# Minibinder design against a NifU N-terminal domain-containing protein

The target was the NIF system FeS cluster assembly NifU N-terminal domain-containing protein from Desulfomicrobium.

Target sequence: MSMTEEEFEILVFDPPHLGMPGRPSSCGRCENVEGFVEIFVTVEDGRIIDTGFLTNIPGDGLACASMCCEASVGLTLPEASALGEEACLDKLPSTARERMSRAGITELCLRAMEQALTGAAAGSS

Starting binder sequence: MTFEEVVELVREELKKEDPGDEAARELFVEENEAVIRILFEKFGHDPEKILRQMVEYYRLRRR

Co-folded model of the target and the binder:
């Protein structure tokens, strides 16, 4: 179920979705004292076909943003908007999730995604 | 290619993108050096990918 600490280290080393997607439809950005997270989505026909992120927060920031992006790919905008913290981060080790929560990184990633999805929904209406 | 060389390439590409605003280019690089380092650690074998992403990000932030 949850990934091991070794698998988490691999995720941090090579996070899926790092960088900008090809033709981003929308983005969202949030920051706190740890740094910022920016999430991009590419939407076609009301469905997320690609995602990407940029951040200046190494380690937990990379993992959190990567998993939020991964959870959203392939979903419709309403489905992605209905995702919460658990659906995005349930595979991460509890120790990493606790650190992310304490540092406000979970909130940064979820709010950046929410902004990107809201912007994509507005553009597609 | 070293991290410092990639940062210099980013500066050169931004100068082509926005030749008249050195202050904006330098601030962008300073504020996003950690982003460039993270991209370098993951994509250092493909510096053109890093450059394209940083130019696109600069354009986005300038809008």
């Amino acid at each position: 179920m949850s990934m091991t600490e070794e698998e988490f280290e691999i995720l941090v080393f090579d996070p899926p979705h790092l960088g900008m997607p090809g033709r981003p439809s929308s983005c969202g950005r949030c920051e706190n004292v740890e740094g910022f997270v920016e999430i991009f989505v590419t939407v076609e026909d009301g469905r997320i076909i690609d995602t990407g992120f940029l951040t200046n927060i190494p380690g937990d920031g990379l993992a959190c943003a990567s998993m939020c992006c991964e959870a959203s790919v392939g979903l419709t905008l309403p489905e992605a908007s209905a995702l919460g913290e658990e659906a995005c981060l349930d595979k991460l080790p509890s120790t990493a999730r606790e650190r992310m929560s304490r540092a406000g990184i979970t909130e940064l990633c979820l709010r950046a995604m929410e902004q990107a999805l809201t912007g994509a929904a507005a553009g597609s209406s | 290619m070293t991290f410092e060389e990639v940062v210099e390439l980013v500066r050169e590409e931004l100068k082509k993108e926005d030749p008249g605003d050195e202050a904006a280019r330098e601030l962008f690089v300073e504020e996003n050096e950690a982003v460039i380092r993270i991209l370098f650690e993951k994509f250092g074998h493909d510096p053109e990918k890093i450059l394209r992403q940083m130019v696109e990000y600069y354009r986005l932030r300038r809008r």

The structures and binding effects described here, however plausible, were computed and not measured.

## Round 1: I38V+R61K

I38V+R61K left the binder's predicted hold on the target far looser than that of the starting design. On helix 2, binder I38 had rested against target L18 and N56, but the shorter valine kept only L18. On helix 3, K61 formed a salt bridge with target E38 while staying near the like charge of target R29, and binder K42 paired with target D14. The lost packing may have outweighed these charge pairs, though neither change was isolated. Both were dropped.

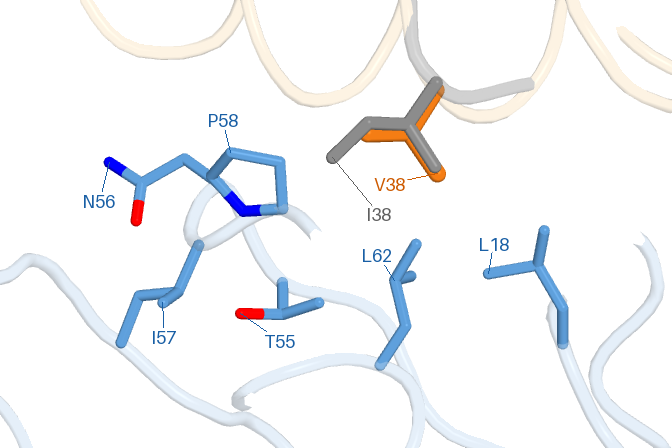
Binder I38V, with the old side chain in gray and the new in orange, among target residues in blue, including L18, N56 and P58. The close-ups each come from a single predicted structure, whose polar contacts are dashed; a bond that most other predictions lack is treated as absent in the text.

## Round 2: Q53E+L60A

Q53E+L60A likely favored complex formation, according to the prediction, and became the running best. On helix 3, binder E53 kept the glutamine's contact with target G19 and added a hydrogen bond to the backbone of target M20. Binder L60 had leaned on target F40, whereas alanine only grazed F40 and M20.

Binder I38 also traded target L18 for P58, and binder K42 gained a hydrogen bond to the backbone of target V12. The new bonds may have helped, but credit could not be divided between the changes.

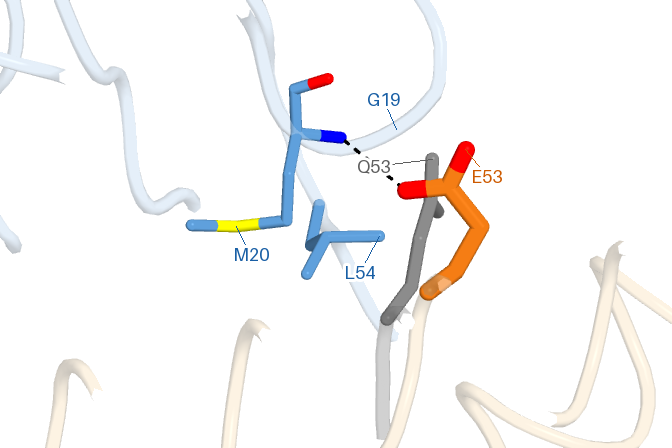
Binder Q53E beside target G19, M20 and L54.

## Round 3: N32D

N32D was worth a look because it greatly impaired predicted binding relative to the running best. This helix 2 position only brushed target F36 with either side chain, so the contacts did not explain the loss. Aspartate resembles asparagine in size, which made its negative charge a possible cause. The binder kept N32.

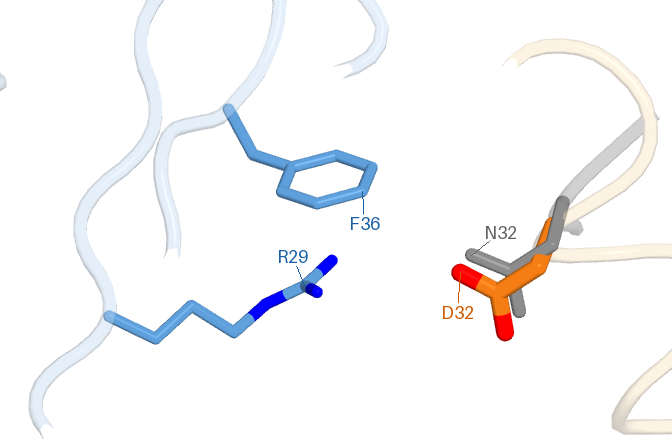
Binder N32D with target R29 and F36.

## Round 4: V35I+K42P

The V35I+K42P changes severely compromised predicted affinity and were discarded. Binder I35 retained the valine's contacts with target F36 and L54 but lost N56. Binder K42 had bonded to the backbone of target V12 and lain against F13 and L18, while proline merely skimmed target F13, D14 and L18. Binder E41 reached target F13, and binder L39 left target L54. Proline lacks a backbone amide hydrogen and may have distorted helix 2, although its effect was not tested alone.

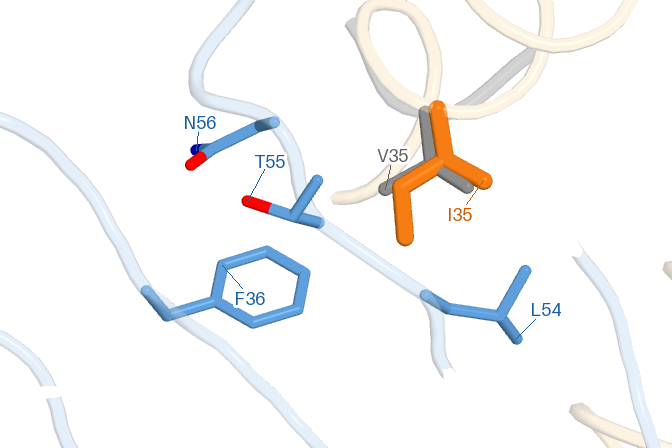
Binder V35I beside target F36, L54, T55 and N56.

## Round 5: V35A+L39Q

With V35A+L39Q applied, predicted binding was sharply reduced, and the running best stood. Binder V35 had sat against target F36, L54 and N56, and binder L39 against target L18 and L54. The altered binder could not be placed reliably, so its contacts were unknown. Shrinking one side chain and making the other polar plausibly weakened the hydrophobic face of helix 2.

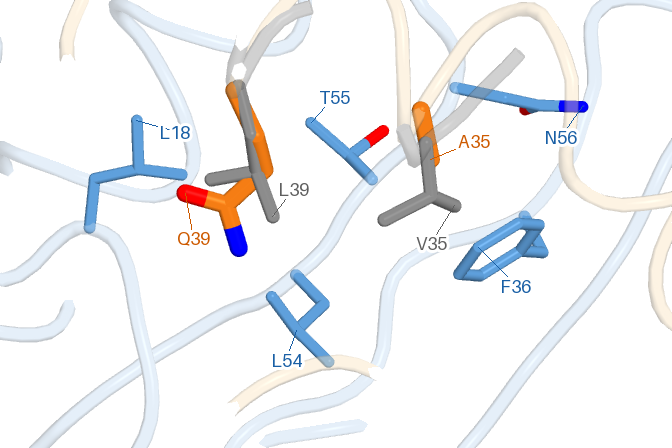
Binder V35A+L39Q with target L18, F36, L54 and N56.

## Round 6: Y57A

Y57A left the modelled hold on the target much looser than in the running best. From helix 3, binder Y57 had touched target M20, E38, F40 and L54 and hydrogen-bonded to target R29 and E38. Alanine kept only faint contact with target M20 and L54. Binder L39 lost target L54, although binder M54 reached it and binder K42 bonded to the backbone of target F13. Tyrosine was retained, and apparently suited this site by offering a ring to the nonpolar residues and a hydroxyl to the charged ones.

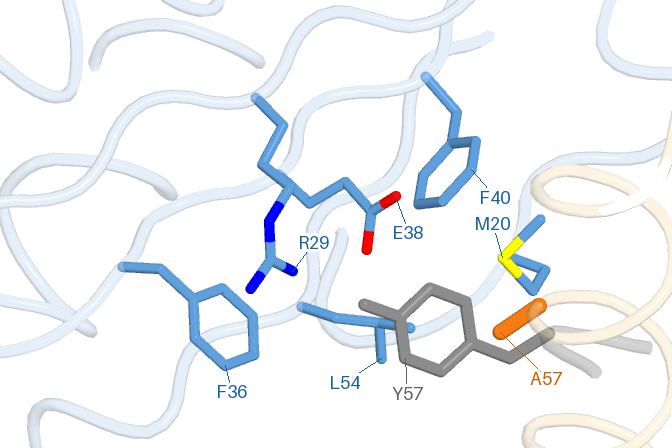
Binder Y57A among target M20, R29, E38, F40 and L54.

## Round 7: E41R

E41R was predicted to favor complex formation and was carried forward. Binder E41, on helix 2, had made no lasting target contact, and arginine only lightly met target F13 and P58. Around it, binder I38 gained target L18 and T55, binder K42 shifted from target V12 and F13 to D14, and binder E56 eased off target M20. The benefit may have come from this resettling, or from placing a positive charge near an acidic stretch of the target.

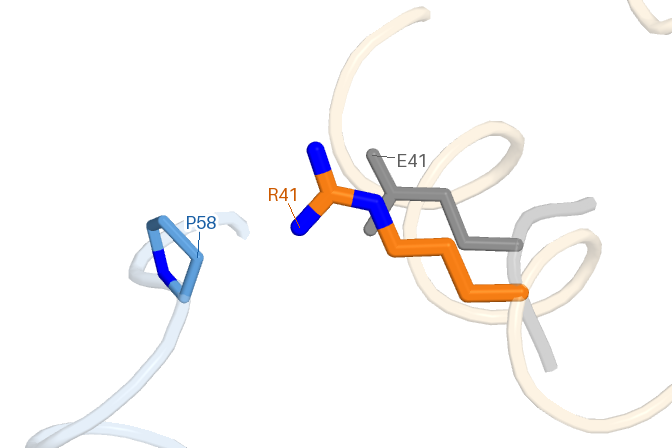
Binder E41R near target P58.

## Round 8: I38D

I38D merited a look because it badly impaired computed binding. Binder I38 had nestled among target L18, T55, N56, P58 and L62, of which aspartate kept only L62. Binder L39 and F43 lost target L54 and L18 respectively, while binder E56 met target M20 and binder R61 met target R29. A short, charged side chain probably filled this largely nonpolar site poorly and was costly to withdraw from water. Isoleucine stayed.

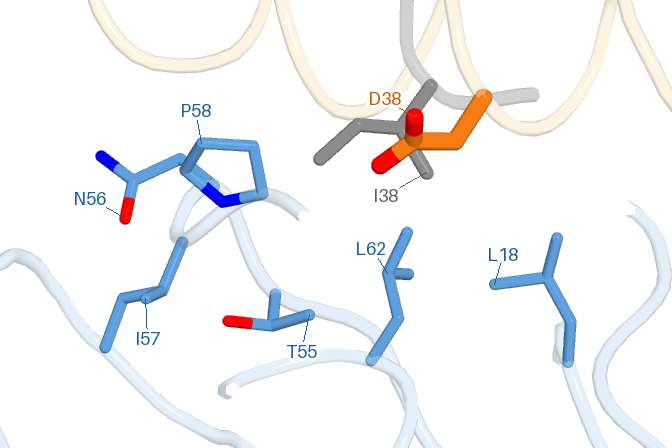
Binder I38D among target L18, T55, N56, P58 and L62.

## Round 9: Y57H+R61F

The Y57H+R61F pair heavily compromised expected affinity and was not kept. Binder H57 preserved the hydrogen bond to target E38 and contact with target L54, but lost the tyrosine's bond to target R29 and its packing against M20, E38 and F40. Binder F61 removed the like charge near target R29 without finding a stable partner. Given the result of Y57A, the smaller ring at 57 was the likelier cause.

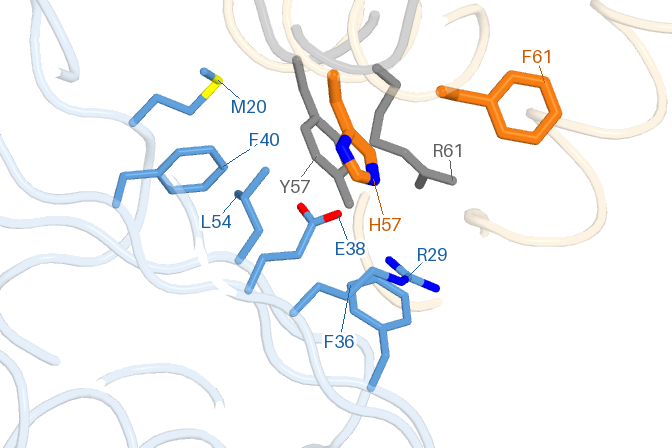
Binder Y57H+R61F with target M20, R29, E38, F40 and L54.

## Round 10: K42I+R61I

With K42I+R61I applied, predicted binding was roughly maintained, and the running best did not change. Binder K42 had lain against target D14 and L18, with a salt bridge to D14 and a hydrogen bond to the P15 backbone. Isoleucine offered nonpolar contact with target P15 and L18 instead. Binder I61 shed the charge near target R29 and just reached target E38.

Binder I38 exchanged target L18 and T55 for I57, and binder E56 gained target M20. Either the lysine's polar bonds were dispensable or gains elsewhere offset them.

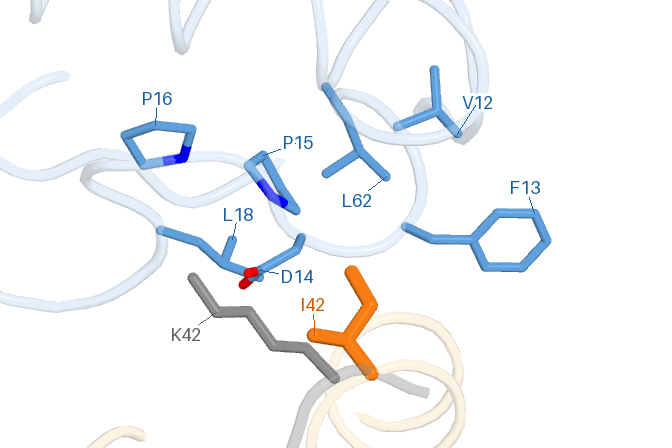
Binder K42I beside target F13, D14, P15 and L18.

## Round 11: I38E+E56L

I38E+E56L left the predicted hold looser than in the running best, and both changes were set aside. Glutamate at binder position 38 reached target P58 and L62 but gave up L18, T55 and N56. On helix 3, binder L56 settled against target M20, which E56 had only grazed. The loss was milder than with I38D, perhaps because glutamate is longer or because the leucine compensated.

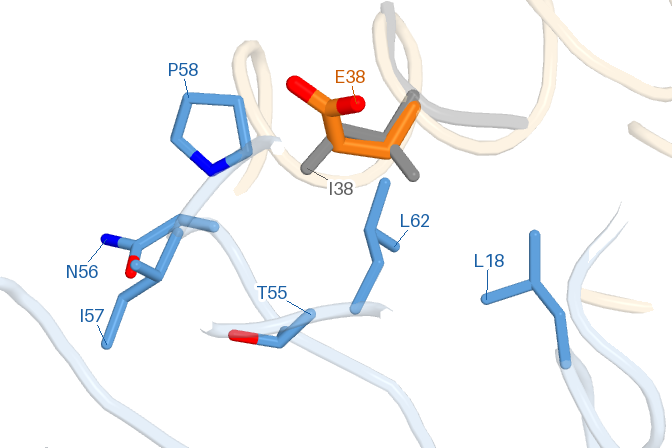
Binder I38E among target L18, T55, N56, P58 and L62.

## Round 12: V35T+L39F

V35T+L39F likely disfavored complex formation, as modelled, and was dropped. Binder T35 left the valine's partners, target F36, L54 and N56, to touch target T55 and bond to its backbone. Binder F39 kept target L18 and L54 and added G19.

Binder E31, N32 and E56 gained contacts with target N56, F36 and M20 respectively. However, binder I38 lost target L18 and T55, and binder K42 lost its bond to target P15. Added polarity and bulk may together have shifted helix 2 into a poorer fit.

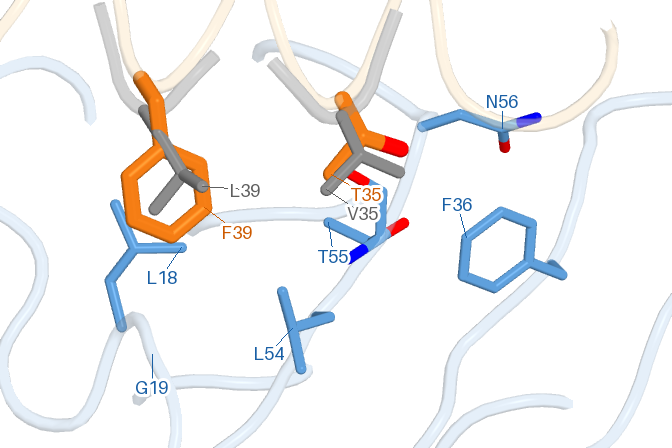
Binder V35T+L39F with target L18, G19, F36, L54 and T55.

## Round 13: A34H+R41W

A34H+R41W deserved a look because it strongly impaired predicted binding. On helix 2, binder H34 touched target N56 as alanine had, while W41 lost the arginine's glancing contacts with target F13 and P58. These small differences did not account for so large a drop, though removing the charge introduced in round 7 may have contributed. Neither change was kept.

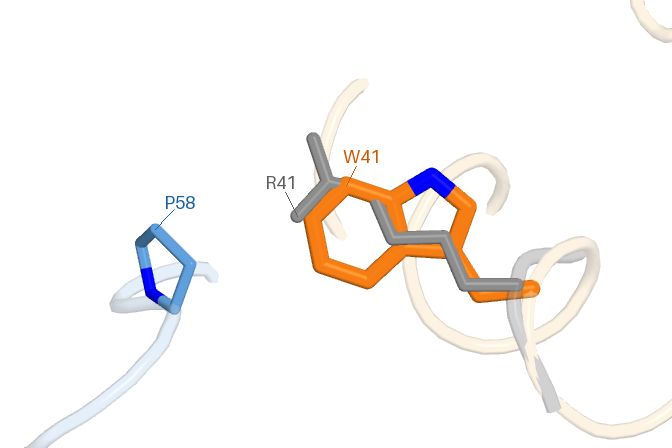
Binder R41W near target P58.

## Round 14: E53F+R61H

The E53F+R61H changes spared predicted affinity, leaving it about level with the running best, and were not adopted. Binder F53 kept target G19 and replaced the backbone hydrogen bond to target M20 with packing against that residue. Binder H61 relieved the like-charge pairing with target R29 and bonded to target E38, while binder E56 gained target M20. Both positions appeared tolerant, unless opposing effects cancelled.

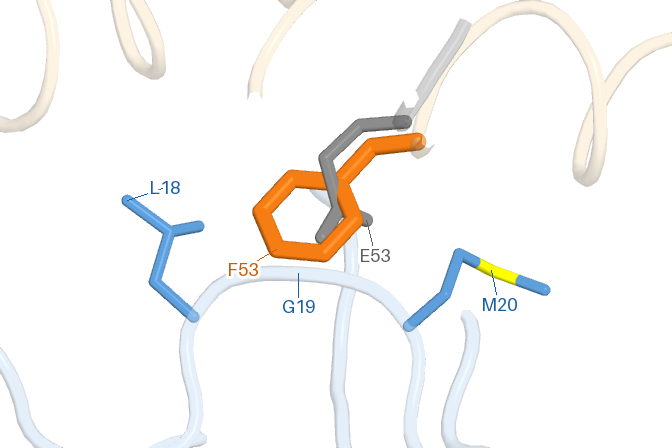
Binder E53F beside target L18, G19 and M20.

## Round 15: E53T+A60W

With E53T+A60W applied, predicted binding was enhanced, giving a new running best. Binder A60 had scarcely reached target M20, whereas tryptophan spread across target M20, P24, S26, C27 and F40. Binder T53 gave up target G19 and the bond to M20 for contact with target L54, and binder E56 regained target M20. The broad indole ring plausibly helped by covering surface that alanine left open, but its contribution was not separated from the threonine's.

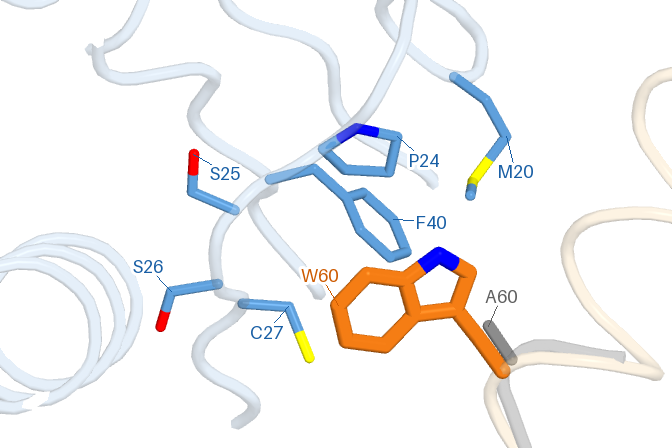
Binder A60W among target M20, P24, S26, C27 and F40.

## Round 16: V35I+W60L

V35I+W60L left the computed hold looser than in the running best and was discarded. Of the tryptophan's partners, binder L60 retained only target F40. Binder I35 met target F36, L54 and N56 as valine had, yet binder I38 lost target T55 and P58, and binder L39 lost target L54. Reduced coverage at 60 and crowding at 35 were both possible causes.

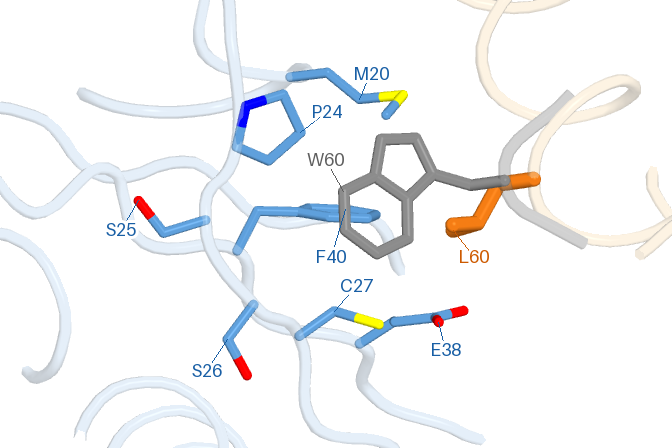
Binder W60L among target M20, P24, S26, C27 and F40.

## The final design and what the target wants

The best design overall came from round 15 and carried E41R+Q53T+L60W relative to the start. It was predicted to bind far better than the starting design, with a confidently modelled interface.

Final binder sequence: MTFEEVVELVREELKKEDPGDEAARELFVEENEAVIRILFRKFGHDPEKILRTMVEYYRWRRR

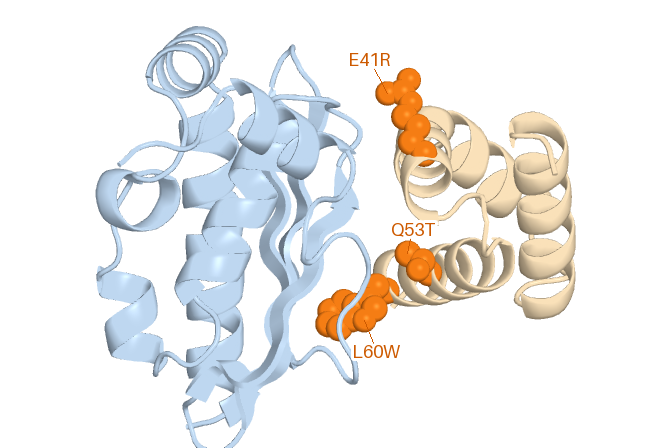
The whole final complex, with the target in pale blue, the binder in pale orange and the side chains that differ from the start as orange spheres.

On binder helix 2, the predictions favored a hydrophobic face of V35, I38 and L39 against target L18, F36, L54 and the stretch from T55 to L62, flanked by binder A34 and F43. They preferred arginine to glutamate at binder position 41. On helix 3, they favored tyrosine at 57, combining ring packing with hydrogen bonds to target R29 and E38. Tryptophan at 60, reaching from target M20 to F40, was favored together with threonine at 53. Binder positions 42, 53 and 61 seemed more permissive, although that evidence came from paired changes.

The predictions argued against acidic residues at binder positions 32 and 38 and against shrinking Y57. Less certainly, because the changes came in pairs, they disfavored valine at 38, proline at 42, bulky rings at 34 and 41, and the replacements tried for V35 and L39. New polar bonds did not rescue designs that lost packing at I38, so the predictions favored preserving that fit before reaching for more of the target.